# A nanobody against a Flavobacteriales DUF306 protein

The target is a DUF306 domain-containing protein from Flavobacteriales. Its site is mostly β-strand, with exposed hydrophobic side chains bordered by polar residues and short loops.

Target sequence: MKKLITLWLCIACISVWGQSDESDQLDYGFNGIWNSGNVSLDSLHTCLEVKNGTLASFKMILMLNNGAKVLQFNEAGKCFSDKALEALKTCSEGTQVMFSEVMQVQDNGGRSKVKGKSYIVVQ

Starting nanobody: QVQLVESGGGLVQAGGSLRLSCTASGYIFSFSLMAWYRQAPGKERELVAAITRDGYTVYADSVKGRFTISRDNTKNTVSLQMDSLKPEDTAVYYCNAIGFDPETGEAEHFWGQGTQVTVSS

Predicted structure:
Amino acid sequence: MKKLITLWLCIACISVWGQSDESDQLDYGFNGIWNSGNVSLDSLHTCLEVKNGTLASFKMILMLNNGAKVLQFNEAGKCFSDKALEALKTCSEGTQVMFSEVMQVQDNGGRSKVKGKSYIVVQ
Amino acid sequence: QVQLVESGGGLVQAGGSLRLSCTASGYIFSFSLMAWYRQAPGKERELVAAITRDGYTVYADSVKGRFTISRDNTKNTVSLQMDSLKPEDTAVYYCNAIGFDPETGEAEHFWGQGTQVTVSS
């Protein structure tokens, strides 16, 4: 009886702790897709979708033509510059899009890193 | 002036493994992106794998699950672990680092001289 109760309490503690921390963090989506993976650029959105905070800046790296041409854009806020939007409109199927050095605004006005993501353009 | 020096190439049997390494010298800041490209005879140079400064990776479909890119920002080193090698992986492998032009915002590529990888069947 006592051994089963102790084991159950340990399992429950682990589950609760891990789940609550991740649900409160800033997250973002690219063209409506919130997880790394495949993305369609039909009806290109002009900004990243953001929840649970404010995005300060991000880098976008495009690996065009199977990496023969690489472009990097440093963007302020959550929206793409006109140059970045023009480049995204030229992406073909198989283009890899990477978001790195993604920064959120902290409560104290500073910045902290947000998890990067990578996508593959599909049609 | 940036120089990239590759090592770890050679001859290996199909199914074997190699580890490529590349160190950037003459530069005191880490690159936004480091990558491995390869070029087989009669083919265009193609991306194999790339890794951002903060550790996010992409791979060519042909190498996913077999190759692993990693980097050490304190040593300006990028590595490519190549497992389950196939004759089709035979190529010259090039280290690539991407700097950032502060005036234009465009990528500037720095290339190594290349290292030969030969996979015999």
């Amino acid at each position: 009886m006592k051994k089963l109760i102790t084991l159950w309490l340990c399992i429950a503690c682990i589950s609760v702790w891990g789940q609550s921390d991740e649900s409160d963090q800033l997250d973002y989506g690219f063209n409506g897709i919130w997880n790394s993976g495949n993305v369609s650029l039909d009806s290109l959105h002009t900004c990243l979708e953001v929840k649970n905070g404010t995005l300060a800046s991000f880098k976008m790296i495009l690996m065009l033509n199977n990496g023969a041409k690489v472009l990097q854009f440093n963007e302020a806020g959550k929206c793409f510059s006109d140059k970045a939007l023009e480049a995204l409109k030229t992406c073909s199927e198989g283009t890899q899009v990477m978001f790195s050095e993604v920064m959120q605004v902290q409560d104290n006005g500073g910045r902290s890193k947000v998890k990067g993501k990578s996508y593959i353009v599909v049609q | 002036q940036v120089q990239l020096v590759e090592s770890g190439g050679g001859l290996v049997q199909a199914g074997g493994s190699l580890r490529l390494s590349c160190t950037a010298s003459g530069y005191i800041f880490s690159f936004s992106l480091m990558a491995w490209y390869r070029q087989a005879p009669g083919k265009e140079r193609e991306l194999v794998a790339a890794i951002t400064r903060d550790g996010y990776t992409v791979y060519a479909d042909s190498v996913k699950g077999r190759f692993t890119i990693s980097r050490d920002n304190t040593k300006n080193t990028v590595s490519l672990q190549m497992d389950s090698l196939k004759p089709e992986d035979t190529a010259v492998y090039y280290c690539n680092a991407i700097g950032f032009d502060p005036e234009t915002g465009e990528a500037e590529h720095f290339w190594g001289q290349g290292t030969q990888v030969t996979v015999s069947s």

Residues are numbered sequentially along each chain, not by an antibody scheme. All structures and outcomes here are computed predictions, not experimental measurements.

At the start, the binder's Leu33 rests against the target's Ile61, Met63 and Met98. The binder's CDR2 loop reaches target residues from Gln96 to Gly116, its CDR3 covers Val70 and Gln72, and its framework meets the loop at Gly67. Every swap is made in the binder, on the best design so far.

## Trial 1: Thr52 to Arg

Swapping Thr52 for Arg is expected to reduce affinity greatly. This CDR2 threonine sits against the target's Met98 and Ser100. With arginine, the nanobody docks differently and the new side chain hydrogen-bonds to the target's Asn66, suggesting that a long, charged residue does not fit the original spot.

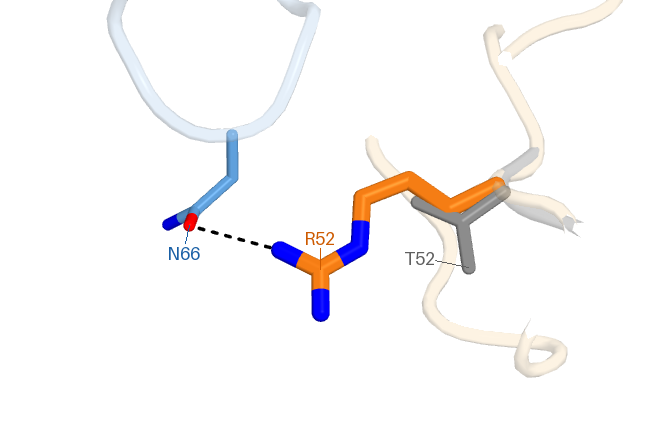
Thr52 to Arg near target Asn66, with the old binder laid onto the new pose, the old side chain gray, the new one orange and target residues blue. The close-ups each come from a single predicted structure, whose polar contacts are dashed; only those that persist from model to model count as bonds in the text.

## Trial 2: Ser32 to Asp

Asp in place of Ser32, in CDR1, is expected to reduce affinity. Serine only grazes the target, whereas aspartate forms a salt bridge with its Lys59 and a hydrogen bond with its Gln72. Elsewhere, binder Tyr56 shifts, Leu47 loses a backbone hydrogen bond to the target's Asn66, and Thr52 leaves Met98. These losses may outweigh the new charge pair.

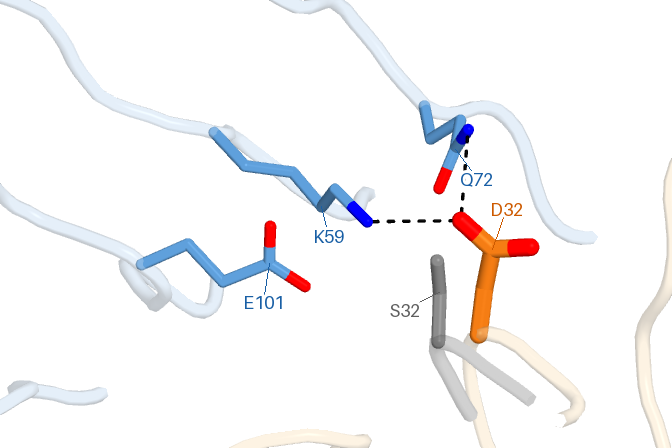
Ser32 to Asp, with target Lys59, Gln72 and Glu101.

## Trial 3: His109 to Asn

Changing His109 to Asn in CDR3 is expected to lower affinity. The histidine ring lies on the target's Val70; asparagine instead hydrogen-bonds to the backbone of Ala68. The framework also loses hydrogen bonds to the target's Asn66 and Gly67, so the new bond seems a poor trade.

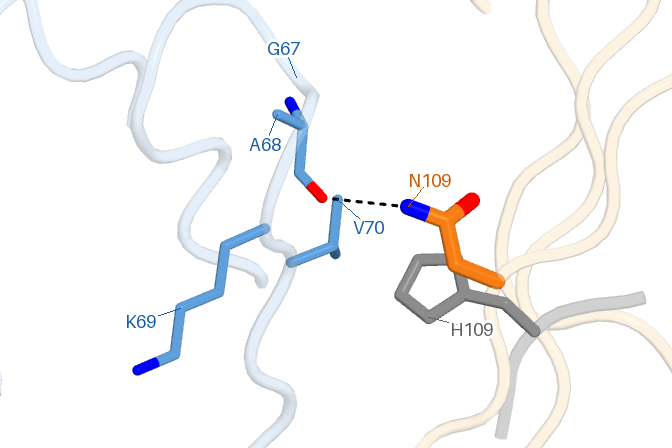
His109 to Asn, with target residues Gly67 to Val70.

## Trial 4: Tyr56 to Gly and Tyr59 to Leu

Together, Tyr56 to Gly and Tyr59 to Leu are expected to leave affinity about the same. Tyr56 touches the target's Lys115 and Gly116, hydrogen-bonding to the latter's backbone, while the backbone of Tyr59 bonds to Gln96. Both replacements hardly reach the target, though binder Ala50 gains contact with Met63. Neither ring appears essential, but the starting design stays.

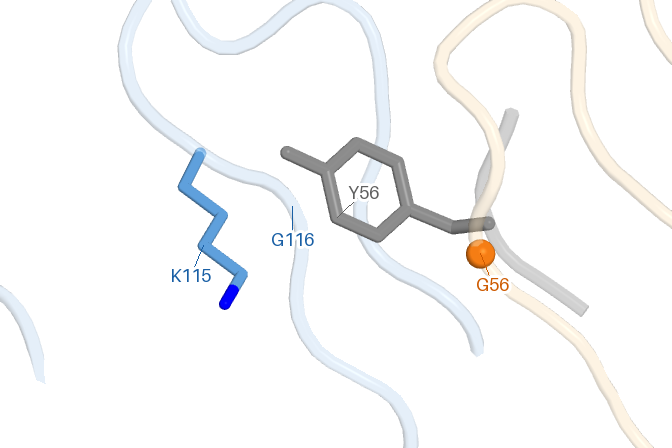
Tyr56 to Gly, with target Lys115 and Gly116.

## Trial 5: Leu33 to Ile and Phe100 to Gln

A large drop in affinity is expected when Leu33 becomes Ile and Phe100 becomes Gln. Leu33 occupies the hydrophobic patch, and Phe100, in CDR3, lies against the target's Gln72 and Asn74. The variant has no reliably modelled position on the target, so contacts cannot show which swap is responsible.

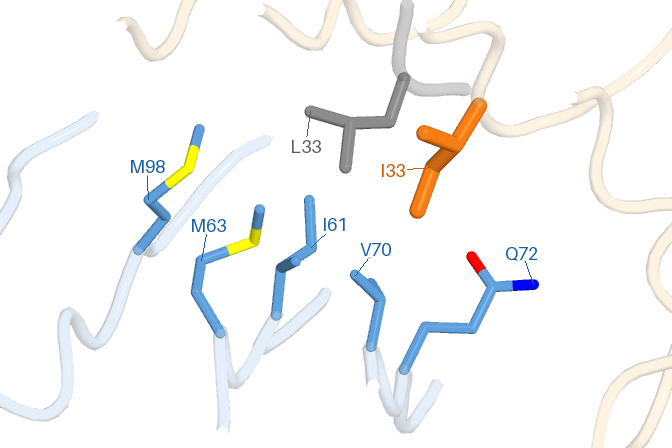
Leu33 to Ile, with target Ile61, Met63 and Met98.

## Trial 6: Asp54 to Tyr, Thr57 to Val and Phe100 to Thr

Combining Asp54 to Tyr, Thr57 to Val and Phe100 to Thr is expected to reduce affinity sharply. Asp54 touches the target's Ser100 and hydrogen-bonds to the backbone of Glu101, while Thr57 makes only glancing contact. No dependable complex emerges. Losing both that bond and the Phe100 ring could matter, but the effects cannot be separated.

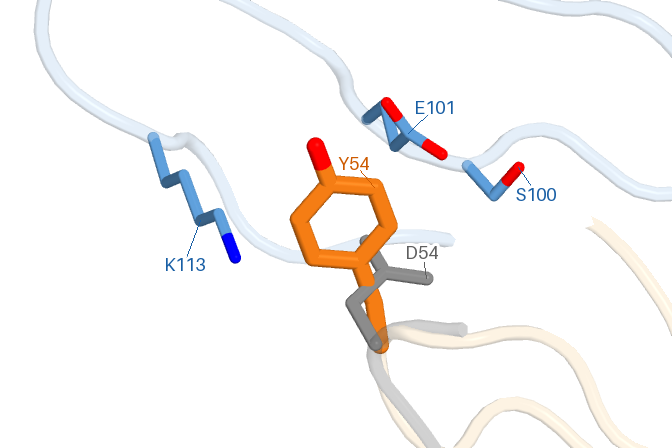
Asp54 to Tyr, with the variant laid onto the earlier pose beside target Ser100, Glu101 and Lys113.

## Trial 7: Tyr56 to Thr

Replacing Tyr56 with Thr is expected to enhance affinity. In place of tyrosine's contacts with the target's Lys115 and Gly116, threonine nestles among Met98, Lys117 and Ser118 and hydrogen-bonds to the backbone of Phe99. The backbone of binder Thr57 also gains a bond to Ser118. A short side chain probably lets CDR2 settle against the strands while offering a hydroxyl that glycine lacks. This becomes the best design so far.

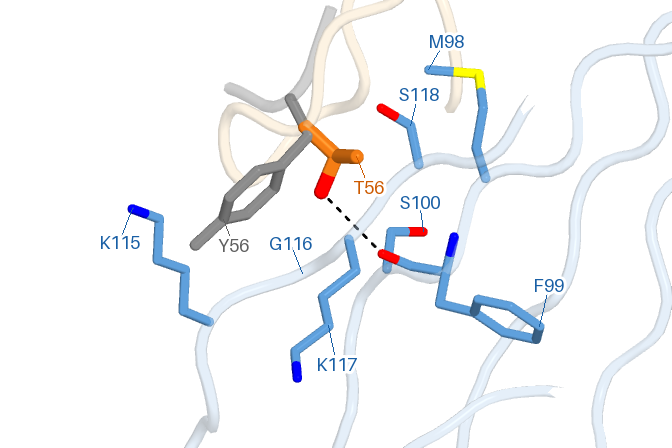
Tyr56 to Thr, with target Met98, Phe99 and Lys115 to Ser118.

## Trial 8: Thr52 to Tyr, Phe100 to Val and Glu106 to Pro

With Thr52 to Tyr, Phe100 to Val and Glu106 to Pro, affinity is expected to fall steeply. Beforehand, Thr52 touches the target's Met98 and Ser100, Phe100 touches Gln72, and Glu106 has no lasting contact. The variant cannot be placed with any certainty. Crowding at position 52 would echo trial 1, although either CDR3 swap could contribute.

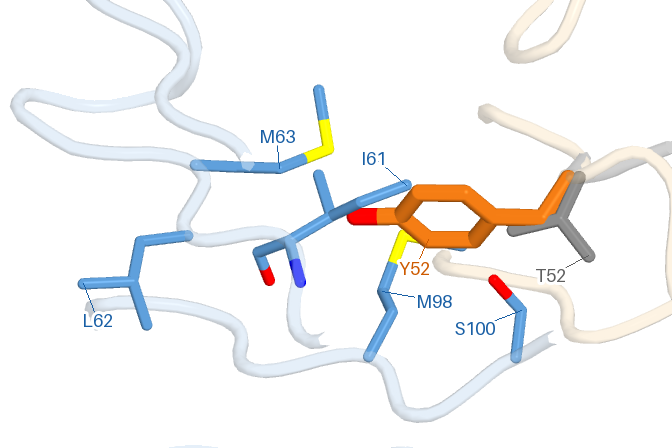
Thr52 to Tyr, with the variant laid onto the earlier pose beside target Ile61, Met98 and Ser100.

## Trial 9: Leu33 to Ile and Val58 to Ala

The pairing of Leu33 to Ile with Val58 to Ala is expected to enhance affinity. Of the three hydrophobic target residues that leucine touches, isoleucine keeps only Ile61. Alanine retains valine's contacts with Gln96 and Met98. Binder Ala50 now reaches Met98 as Thr52 leaves it, and Thr56 reaches Gly116. Less bulk may allow a closer fit, though neither swap can be credited alone. Both are carried forward.

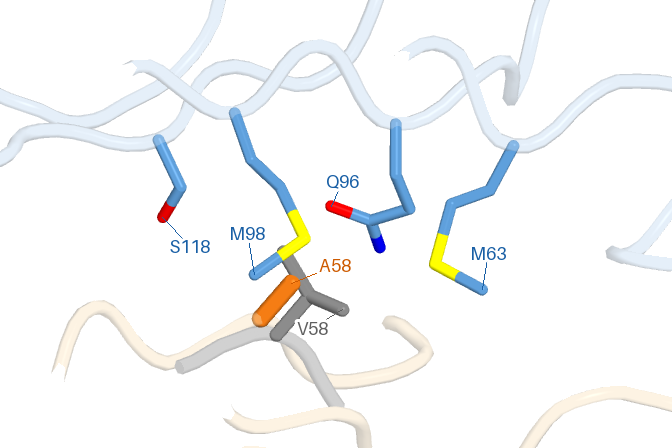
Val58 to Ala, with target Met63, Gln96 and Met98.

## Trial 10: Asp54 to Tyr and His109 to Arg

Making Asp54 a Tyr and His109 an Arg is expected to reduce affinity greatly. The original residues touch the target's Ser100 and Glu101, and its Val70, respectively; the larger pair yields no trustworthy docking. Tyr54 is shared with trial 6, which makes it suspect, but it is never tested alone.

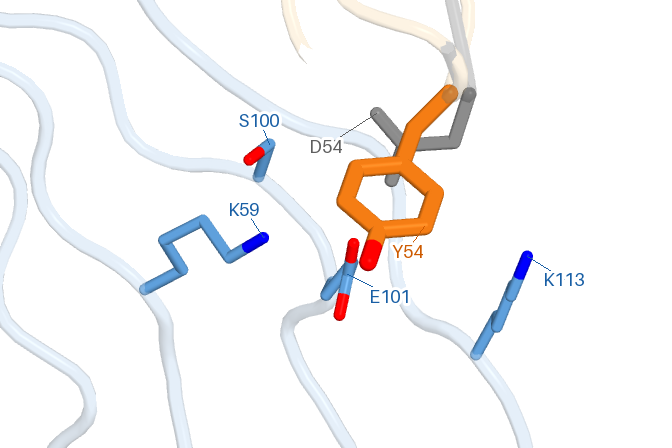
Asp54 to Tyr, with the variant laid onto the earlier pose near target Lys59, Ser100 and Glu101.

## Trial 11: Phe100 to Ile

On its own, Phe100 to Ile is expected to reduce affinity. The ring spans the target's Leu71 and Gln72, whereas isoleucine reaches only Gln72. In this version of CDR3, the smaller contact surface is the likely cost.

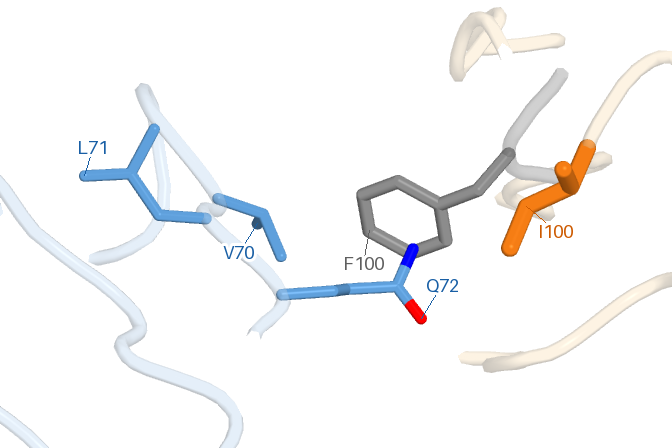
Phe100 to Ile, with target Val70, Leu71 and Gln72.

## Trial 12: Thr52 to Gln

Gln at Thr52 is expected to weaken affinity severely. Threonine here rests on the target's Ser100, and the glutamine variant finds no credible placement. Since glutamine is neutral, length is a better explanation than charge: every replacement tried here is larger than threonine.

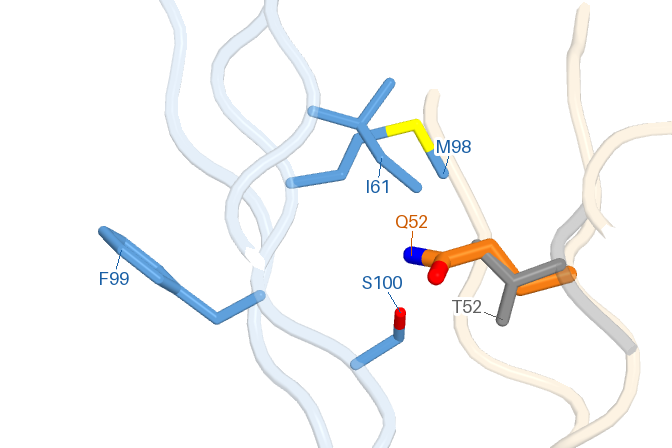
Thr52 to Gln, with the variant laid onto the earlier pose beside target Ile61 and Met98 to Ser100.

## Trial 13: Ile28 to Thr, Phe100 to Ile and Ala107 to Gly

Ile28 to Thr, Phe100 to Ile and Ala107 to Gly are together expected to enhance affinity. Position 28, in CDR1, stays off the target, and Ile100 again touches only Gln72. Where Ala107 merely brushes the target's Val70, Gly107 pairs with it backbone to backbone. Binder Gly105 pairs likewise with Gln72, and His109 bonds to the Gly67 backbone.

These gains apparently outweigh the loss of binder Arg53's salt bridge to the target's Glu101, whose charge now lies near that of Asp54. Given trial 11, the benefit probably depends on the accompanying swaps, perhaps because flexible glycine lets CDR3 align with the strand. All three are kept.

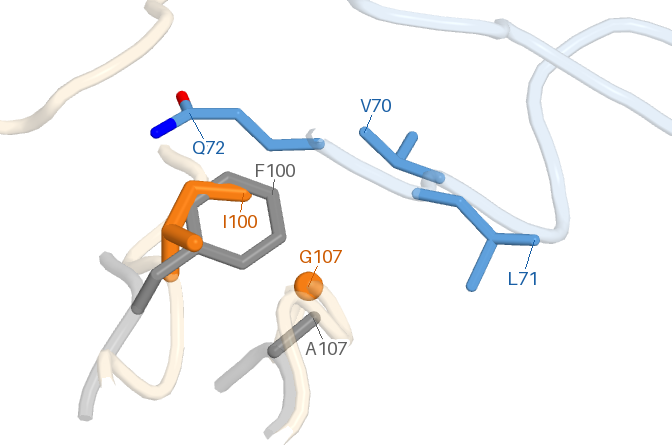
Phe100 to Ile and Ala107 to Gly, with target Val70, Leu71 and Gln72.

## Trial 14: Ser32 to Asp and Gly99 to Arg

Little change in affinity is expected from Ser32 to Asp with Gly99 to Arg. Neither position holds a steady target contact before or after, and the salt bridge of trial 2 does not reappear. The new charges seem to find no target partners and are not retained.

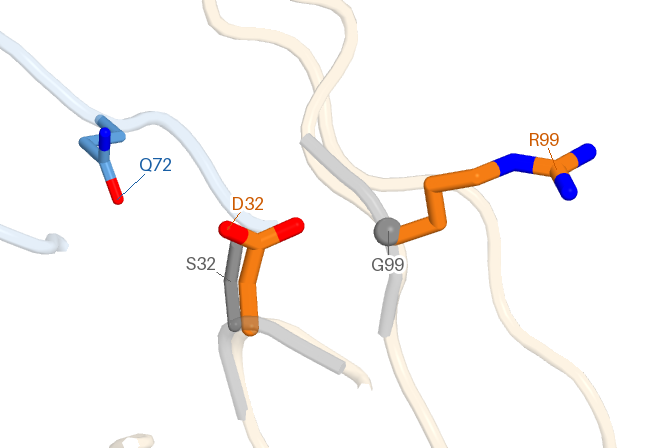
Ser32 to Asp and Gly99 to Arg, with target Gln72.

## Trial 15: Ile98 to Arg

Exchanging Ile98 for Arg in CDR3 is expected to reduce affinity. Both touch the target's Val70, but with arginine, binder Gly107 and His109 lose their bonds to the Val70 and Gly67 backbones. The long, charged side chain probably disturbs the loop, and neither the restored Arg53 salt bridge nor new CDR1 contacts with Gln72 compensate.

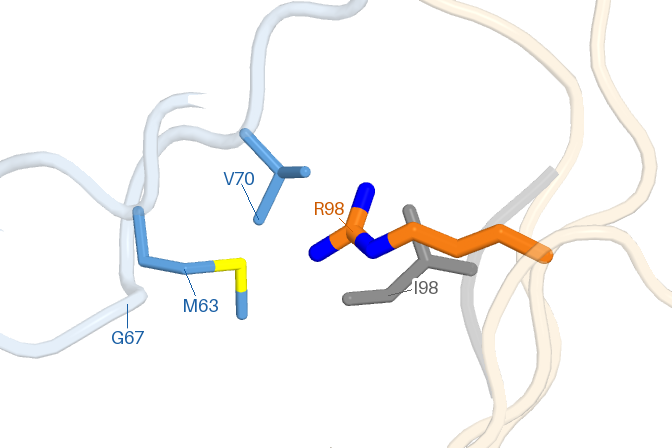
Ile98 to Arg, with target Met63, Gly67 and Val70.

## Trial 16: Ile100 to Gln

Affinity is expected to decline when Ile100 becomes Gln. Isoleucine lies against the target's Gln72, while glutamine leaves it and only skims Lys59. Binder Ser32 and Ile33 pick up contacts with Gln72, yet the position appears better served by a sizeable nonpolar side chain.

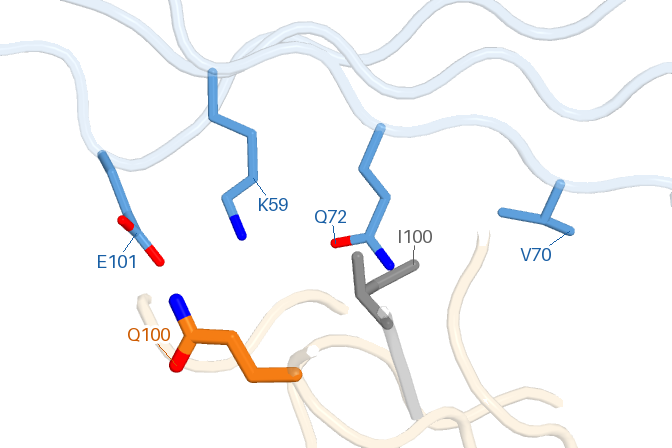
Ile100 to Gln, with target Lys59, Val70, Gln72 and Glu101.

## The final design

The best design overall comes from trial 13 and is predicted to bind far better than the start, with a confidently modelled interface. It carries Thr28, Ile33, Thr56, Ala58, Ile100 and Gly107.

Final sequence: QVQLVESGGGLVQAGGSLRLSCTASGYTFSFSIMAWYRQAPGKERELVAAITRDGTTAYADSVKGRFTISRDNTKNTVSLQMDSLKPEDTAVYYCNAIGIDPETGEGEHFWGQGTQVTVSS

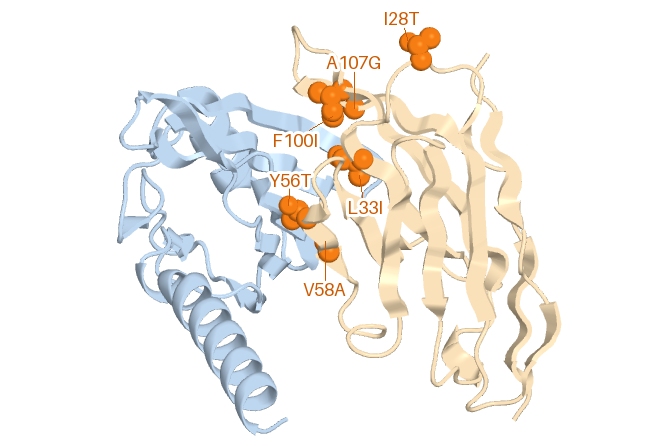
The final complex, with the target pale blue, the binder pale orange and side chains that differ from the start as orange spheres.

## What this target wants

The predictions favor compact nonpolar side chains over the target's Ile61, Met63 and Met98, supplied by binder Ile33, Leu47, Ala50 and Ala58. In CDR2, they favor a small residue at 52, threonine at 56 to bond with the target's Phe99 backbone, and, less certainly, keeping Asp54.

In CDR3, they favor hydrophobic residues at 98 and 100, against the target's Val70 and Gln72, with glycines at 105 and 107 pairing along that strand. Binder His109 and Tyr37 secure the backbone around the target's Gly67.

They weigh against long side chains at 52, arginine at 98, glutamine at 100, asparagine at 109 and possibly tyrosine at 54. Across these models, close fit and backbone hydrogen bonds appear to count for more than added salt bridges.